The target is an RHS repeat domain-containing protein from Oceanospirillum beijerinckii: MQVQTNQQLPVSFRYDAQGRISQRITHLEDSEKPNIRTWYYDDNGEQPVRIQWEDGTSSQFEYDVEGNLVSTVNPAGHSERYQYGAFDKLIQSTDPLGASTFYFYNKEGEFSGVANS

The starting design is an 86-residue minibinder: GDDDDDGDEEEDKKLLAKIKKDLKVLNKLVKATGLLNKPHKDILRSIYKKHGIKSANQMIRVVKLYQKETGDDASDLLDFIKLTAQ

Modelled complex:
């Protein structure tokens, strides 16, 4: 008879042959199967183009030529878009309904807050 | 040792009170995108600089307190901090 313990469940990461993160594995004491999150890449990409979540649903990602994330599509098919300003700092995100969040930085380049449209 | 980390808890609670809003913004972005990294790194670095946070270990302790106090799951944010501290 094995005694079940309330120890912290381990999370492990696996990497593909190119050294890119490919899986996050969470072992749950009350489950026969671990929860697995998987990242997928294009052949030459350094950034994932799709993630499969632990529940089997997926999100998709697009990037600009500088490698900045410009679009996500969540499991419900809703997209969010991102815009960048000086020094590749995130300055605006736009939700699926077209509502924007603006991100501000002080003169030292420190994140100082947000405002909604 | 490990007992020294317990002595840091009062400092960590004060720091959490200062950065809780910034952590909520960062945690929301990390949750939406998994561990995707460029704008999240910039915001994280700004939090370190703005609040004089000296190490990833200190940030990890503060984010664990954030999760405990608010109930907002920050597992992905903790992973992000650990992976970017390598």
């Amino acid at each position: 008879m094995q005694v079940q313990t309330n120890q912290q469940l381990p999370v492990s990461f696996r990497y593909d042959a190119q050294g890119r993160i490919s899986q996050r594995i969470t072992h749950l004491e009350d489950s026969e199967k671990p929860n697995i999150r998987t990242w997928y890449y294009d052949d030459n990409g350094e950034q994932p183009v799709r993630i499969q979540w632990e529940d089997g649903t997926s999100s998709q990602f697009e990037y600009d030529v500088e490698g900045n994330l410009v679009s996500t599509v969540n499991p419900a098919g809703h997209s969010e878009r991102y815009q960048y300003g000086a020094f590749d700092k995130l300055i605006q995100s736009t939700d699926p309904l077209g509502a924007s969040t603006f991100y501000f930085y002080n003169k030292e380049g420190e994140f100082s807050g947000v405002a909604n449209s | 040792g490990d007992d020294d980390d317990d002595g840091d808890e009062e400092e960590d609670k004060k720091l959490l009170a200062k950065i809780k809003k910034d952590l909520k913004v960062l945690n929301k972005l990390v949750k939406a995108t998994g561990l995707l990294n460029k704008p999240h790194k910039d915001i994280l670095r700004s939090i370190y600089k703005k609040h004089g946070i000296k190490s990833a270990n200190q940030m990890i302790r503060v984010v664990k307190l954030y999760q405990k106090e608010t109930g907002d799951d920050a597992s992905d944010l903790l992973d992000f901090i650990k992976l970017t501290a390598q």

The site consists of target strands and adjoining loops. Binder Asp22, Val25, Ile43 and Ser46 gather around target Phe111, while binder Leu35 lies against target Ile21 and Trp39. On binder helix 4, Asp76 and Asp79 pair with target Arg37 and Arg24, respectively, and Leu83 meets target Phe13. All structures and outcomes here are computed predictions, untested by experiment.

Trial 1 makes the binder edits T33I+S46F. Thr33, in helix 1, grazes target Trp53, Phe61 and Leu69. Ser46, in helix 2, rests against target Glu110 and Phe111 and hydrogen-bonds to the latter's backbone. The predicted interaction loses much strength against the baseline (the best design so far, here the start). No reliable bound arrangement emerges. Phenylalanine may crowd the site and cannot make the hydroxyl's bond, but neither edit is isolated.

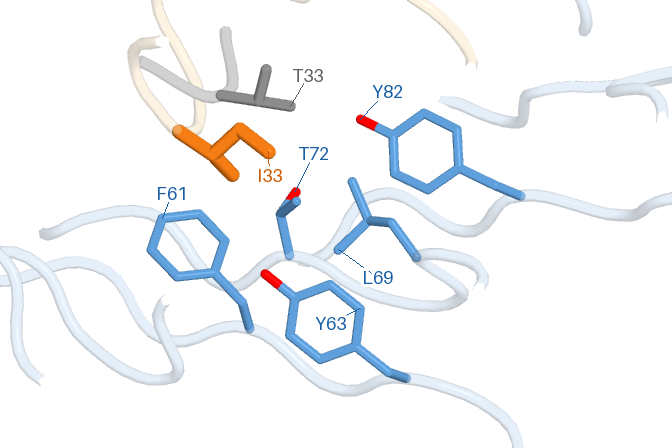
T33I near target Phe61, Leu69 and Tyr82, with the old side chain gray, the new one orange and target residues blue. Dashes in these pictures mark polar contacts in a single prediction; some don't hold up in repeat predictions, and the text doesn't count them.

Trial 2 applies D42W+K50L to helix 2, where Asp42 brushes target Lys89 and Lys50 hydrogen-bonds to the backbone of target Phe111. The edits produce essentially no net change in predicted binding and are dropped. Trp42 lies against Lys89 and Leu50 makes no lasting contact, so the lost bond is probably dispensable or compensated.

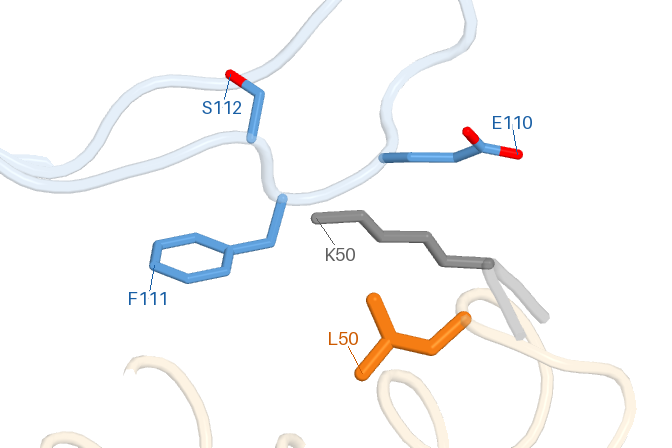
K50L beside target Glu110, Phe111 and Ser112.

Trial 3 introduces L35M+S75E. Loop residue Leu35 contacts target Ile21 and Trp39, and Ser75, in helix 4, grazes target Arg24. Interaction is predicted to be favoured, and this variant becomes the baseline. Met35 settles against target Pro48 and Phe61, whereas Glu75 still only grazes Arg24. Flexible methionine reaching a different hydrophobic patch is the likelier explanation, though Glu75 may contribute.

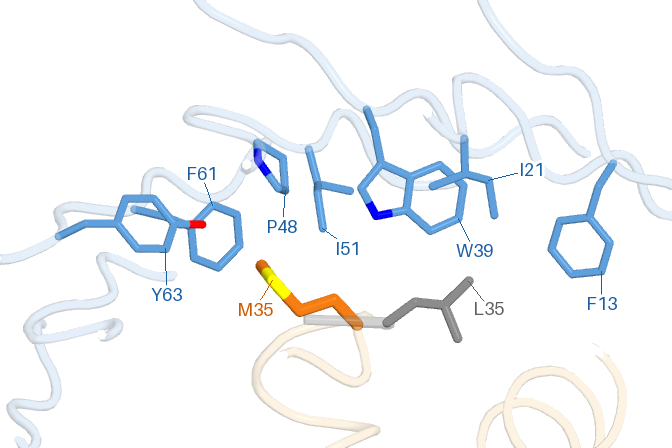
L35M among target Ile21, Trp39, Pro48 and Phe61.

Trial 4 tests K18A+N57D, in helices 1 and 3, where neither residue engages the target consistently. Predicted affinity is neither appreciably gained nor lost, and the baseline stands. The replacements also stay out of contact, which probably explains the result.

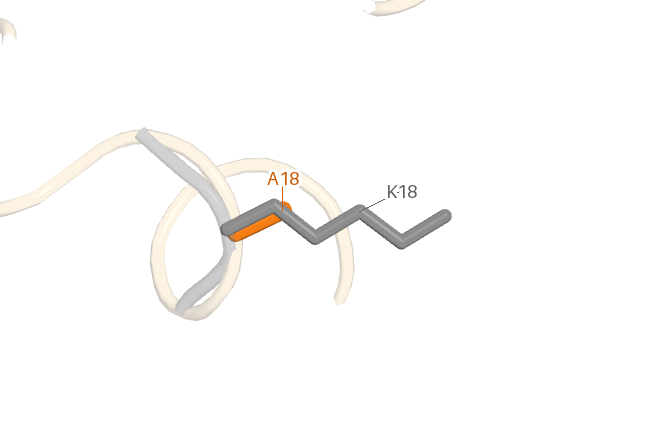
K18A, with no target residue near enough to draw.

Trial 5 places L29R+A32S in helix 1. Leu29 contacts target Leu90, while Ala32 has no regular partner. The model indicates impaired binding, and the edits are discarded. Arg29 lies against target Tyr82, and Ser32 makes only glancing contacts. Binder Lys28 gains a salt bridge to target Glu80, but binder Met35 leaves target Phe61. A charge in place of hydrophobic packing plausibly costs more than the new contacts return.

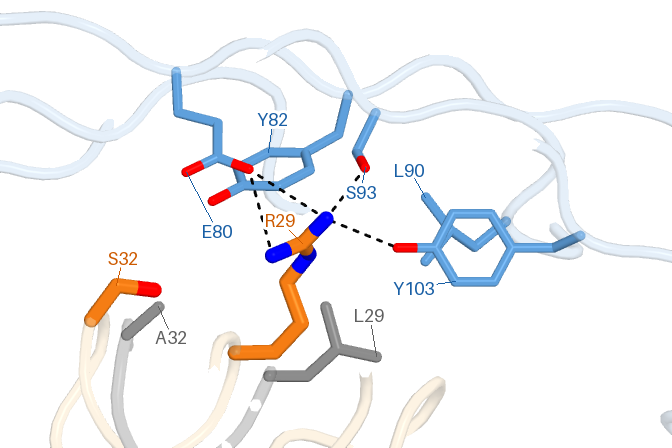
L29R+A32S near target Glu80, Tyr82, Leu90 and Tyr103.

Trial 6 makes P39A+Y48K in helix 2. In the baseline, Pro39 rests on target Tyr84 and Tyr48 has no persistent target contact. The modelled interaction gains greatly in strength, making this the new baseline. Ala39 only skims target Tyr84 and Leu90, Lys48 remains unengaged, and binder Asp42 gains a salt bridge to target Lys89. Small, helix-favouring alanine may let the helix seat better, although the edits are not separated.

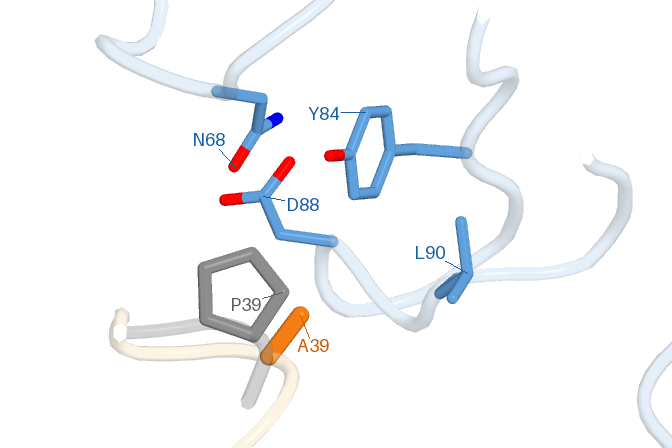
P39A beside target Tyr84 and Leu90.

Trial 7 tests A32Q+T84V. Ala32 now lightly contacts target Thr72, Glu80 and Tyr82, and Thr84, in helix 4, lacks a stable partner. The pair leaves computed binding about level and is not kept. Gln32 meets Glu80 and hydrogen-bonds to Tyr82, perhaps only repaying the cost of stripping water from these polar groups.

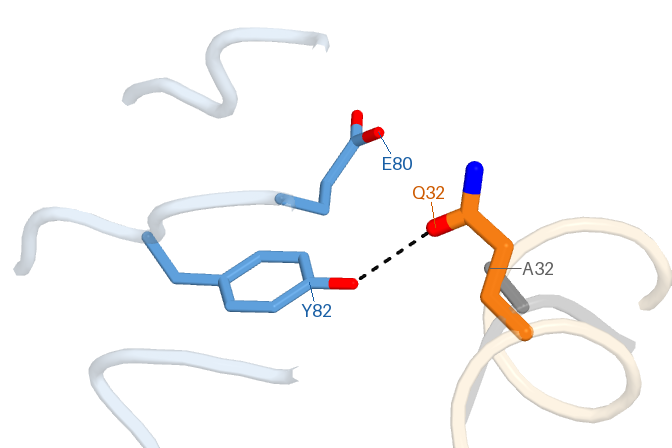
A32Q with target Glu80 and Tyr82.

Trial 8 combines A32Q+L36P, changing the same alanine and a loop leucine without lasting target contact. Interaction is expected to be disfavoured, so the baseline stays. Gln32 hydrogen-bonds to target Glu80 and Tyr82, and Pro36 is unengaged. Nearby contacts rearrange, with binder Met35 trading target Phe61 for Ile21. Since A32Q was tolerated in trial 7, proline's restriction of the loop is the likely cause.

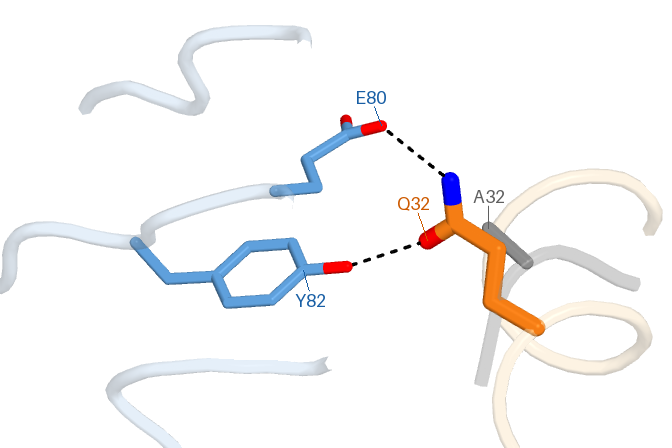
A32Q beside target Glu80 and Tyr82.

Trial 9 introduces D22T+A39W. Asp22, in helix 1, contacts target Phe111, and Ala39 skims target Tyr84 and Leu90. Much predicted affinity is lost, and both edits are dropped. Thr22 retains Phe111, and Trp39 presses against target Leu69, Tyr84 and Leu90. However, binder Met35 leaves its patch and binder Asp42 loses its salt bridge, suggesting that the bulky ring disturbs the surrounding fit.

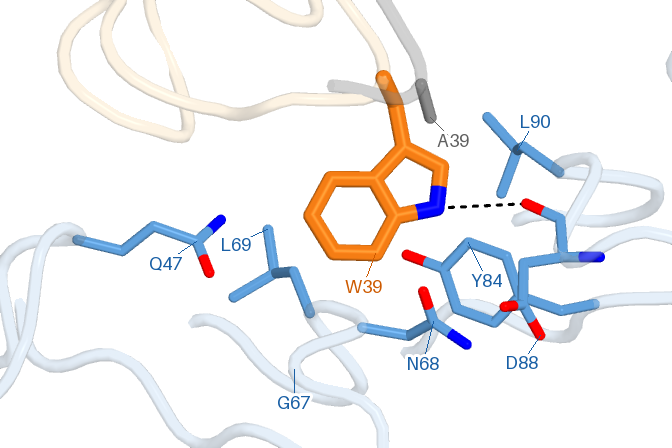
A39W among target Leu69, Tyr84 and Leu90.

Trial 10 applies N37T+K82V. Loop residue Asn37 brushes target Gln47 and Leu69, while Lys82, in helix 4, has no consistent partner. The model returns essentially unaltered binding, and the baseline is retained. Thr37 keeps the same light contacts and Val82 adds none. Binder Met35 gains target Leu69 and binder Lys38 pairs with target Asp88, without evident benefit.

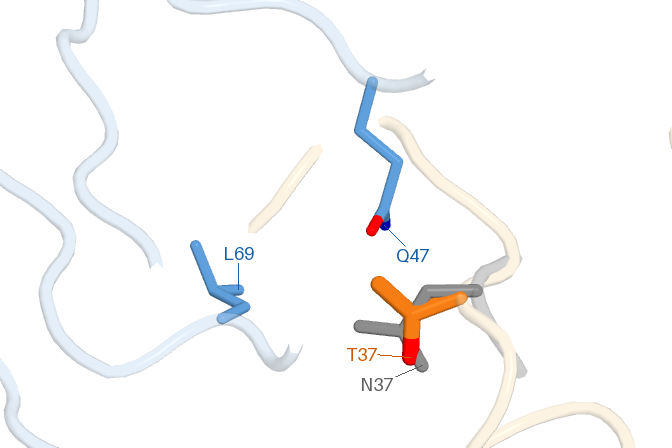
N37T near target Gln47 and Leu69.

Trial 11 makes M35L+L78I. Met35 contacts target Pro48 and Phe61, and Leu78, in helix 4, holds no target contact. The predicted interaction loses strength against the baseline, which stands. Leu35 keeps both partners, Ile78 has none, and the Lys38 bridge reappears, so the contacts do not explain the loss. Together with trial 3, it suggests that methionine fits better than branched leucine.

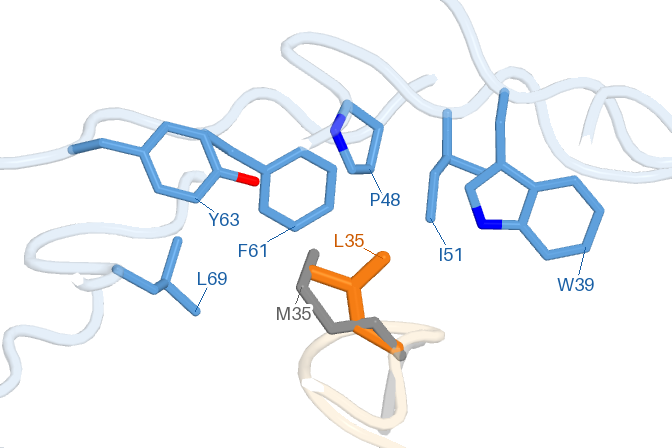
M35L near target Trp39, Pro48 and Phe61.

Trial 12 tests the loop edits D6E+N37T. Asp6 is unengaged, and Asn37 grazes target Gln47 and Leu69. They produce no clear change in modelled binding and are not carried forward. Glu6 stays free, Thr37 sits more firmly on Leu69, and the Lys38 bridge forms again. These added contacts appear to be worth little.

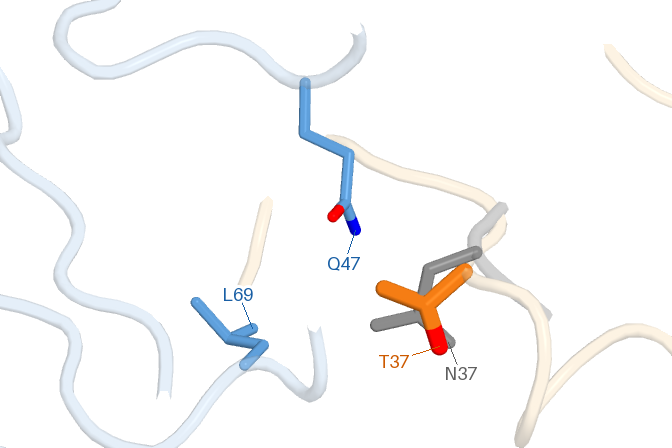
N37T with target Gln47 and Leu69.

Trial 13 places D79E+F80L in helix 4. Asp79 contacts target Phe13 and pairs with target Arg24, while Phe80 brushes target Trp39. Interaction is predicted to be strongly disfavoured, and the edits are discarded. Glu79 loses the salt bridge and only grazes Phe13, and Leu80 disengages, although binder Asp76 picks up Arg24. Glutamate may be too long despite its matching charge, and losing the aromatic ring may also matter.

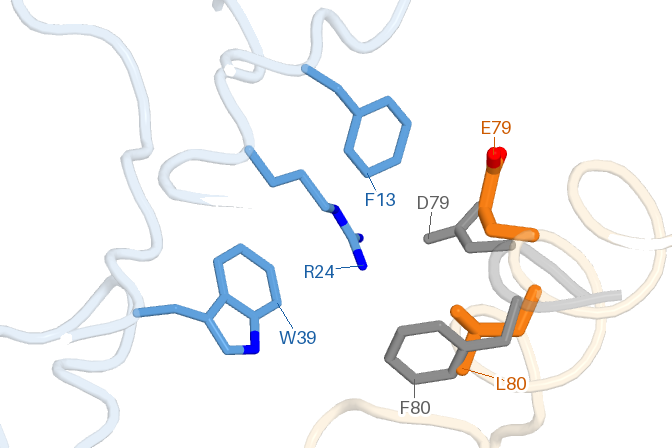
D79E+F80L near target Phe13, Arg24 and Trp39.

Trial 14 introduces K49R+D76W. Lys49, in helix 2, lies against target Glu110 and forms a salt bridge with it, and Asp76 pairs with target Arg37. Computed affinity falls sharply, so the baseline stays. Arg49 preserves its bridge, but Trp76 merely lies against target Arg37 and Trp53, and binder Asp79 loses target Phe13. Removal of the charge pair is the more probable cause.

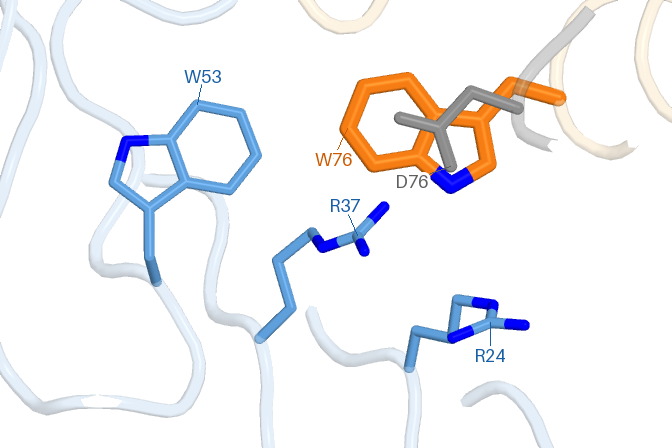
D76W among target Arg24, Arg37 and Trp53.

Trial 15 applies V25L+A39K. Val25, in helix 1, contacts target Tyr103 and Val114, and Ala39 skims target Tyr84 and Leu90. The model indicates severely impaired binding, and neither edit is kept. Leu25 meets Leu90 and Tyr103, while Lys39 hydrogen-bonds to target Asn68 and pairs with target Asp88. The binder shifts, its Leu29 losing target Leu90 and Tyr103 and its Met35 losing target Phe61. Either larger side chain could force this movement.

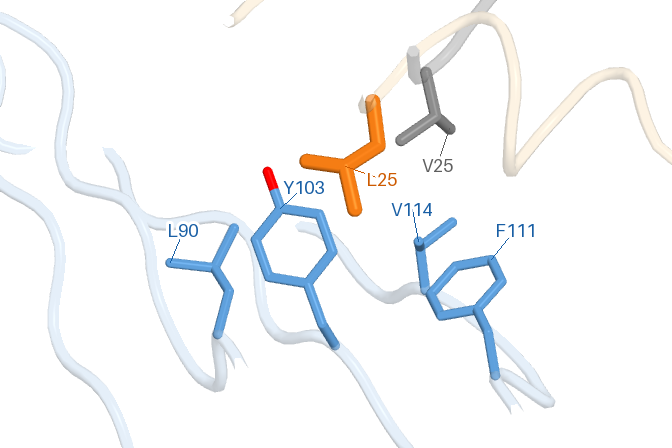
V25L near target Leu90, Tyr103 and Val114.

Trial 16 makes A39P+K50R. Ala39 lightly contacts target Tyr84 and Leu90, as Lys50 does target Phe111 and Ser112. The predicted interaction is far weaker than that of the baseline, which is retained. Pro39 lies closely against Tyr84 and Leu90, and Arg50 hydrogen-bonds to the Phe111 backbone. These contacts do not explain the loss, but comparison with trial 6 points to proline.

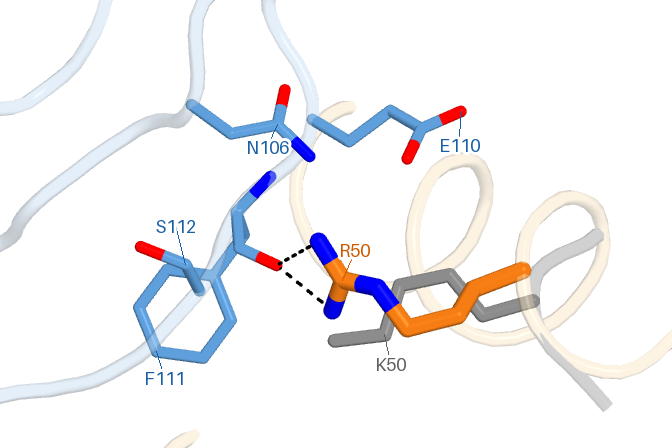
K50R beside target Glu110, Phe111 and Ser112.

The best design carries L35M+P39A+Y48K+S75E and is predicted to bind far better than the start, with a confidently modelled interface: GDDDDDGDEEEDKKLLAKIKKDLKVLNKLVKATGMLNKAHKDILRSIKKKHGIKSANQMIRVVKLYQKETGDDAEDLLDFIKLTAQ

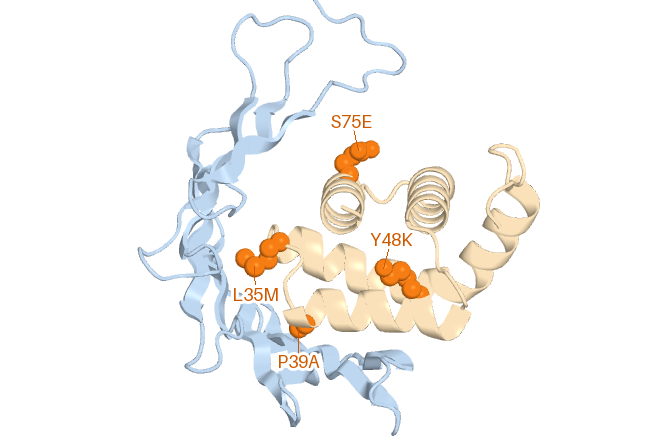
The final complex, with the target pale blue, the binder pale orange and the side chains changed by L35M+P39A+Y48K+S75E as orange spheres.

The predictions favour a binder that combines hydrophobic packing with well-placed salt bridges. Binder Val25, Leu29 and Thr33 cover the target surface formed by Val114, Tyr103, Leu90, Tyr82 and Leu69, and a flexible methionine at binder position 35 reaches target Pro48 and Phe61. Binder Asp22, Ile43 and the small, hydrogen-bonding Ser46 surround target Phe111, while binder Leu83 covers target Phe13. Aspartates at binder positions 42, 76 and 79 pair with target Lys89, Arg37 and Arg24, and binder Lys49 pairs with target Glu110. Binder position 39 appears to need a small residue, since variants with proline, tryptophan or lysine all fare far worse than those with alanine.

Because the edits come in pairs, individual preferences remain inferences. Within that limit, the predictions argue against bulky aromatics at binder positions 46 and 76, charge at 29, proline at 36 and a longer acid at 79. They favour preserving the existing fit over adding contacts that displace it.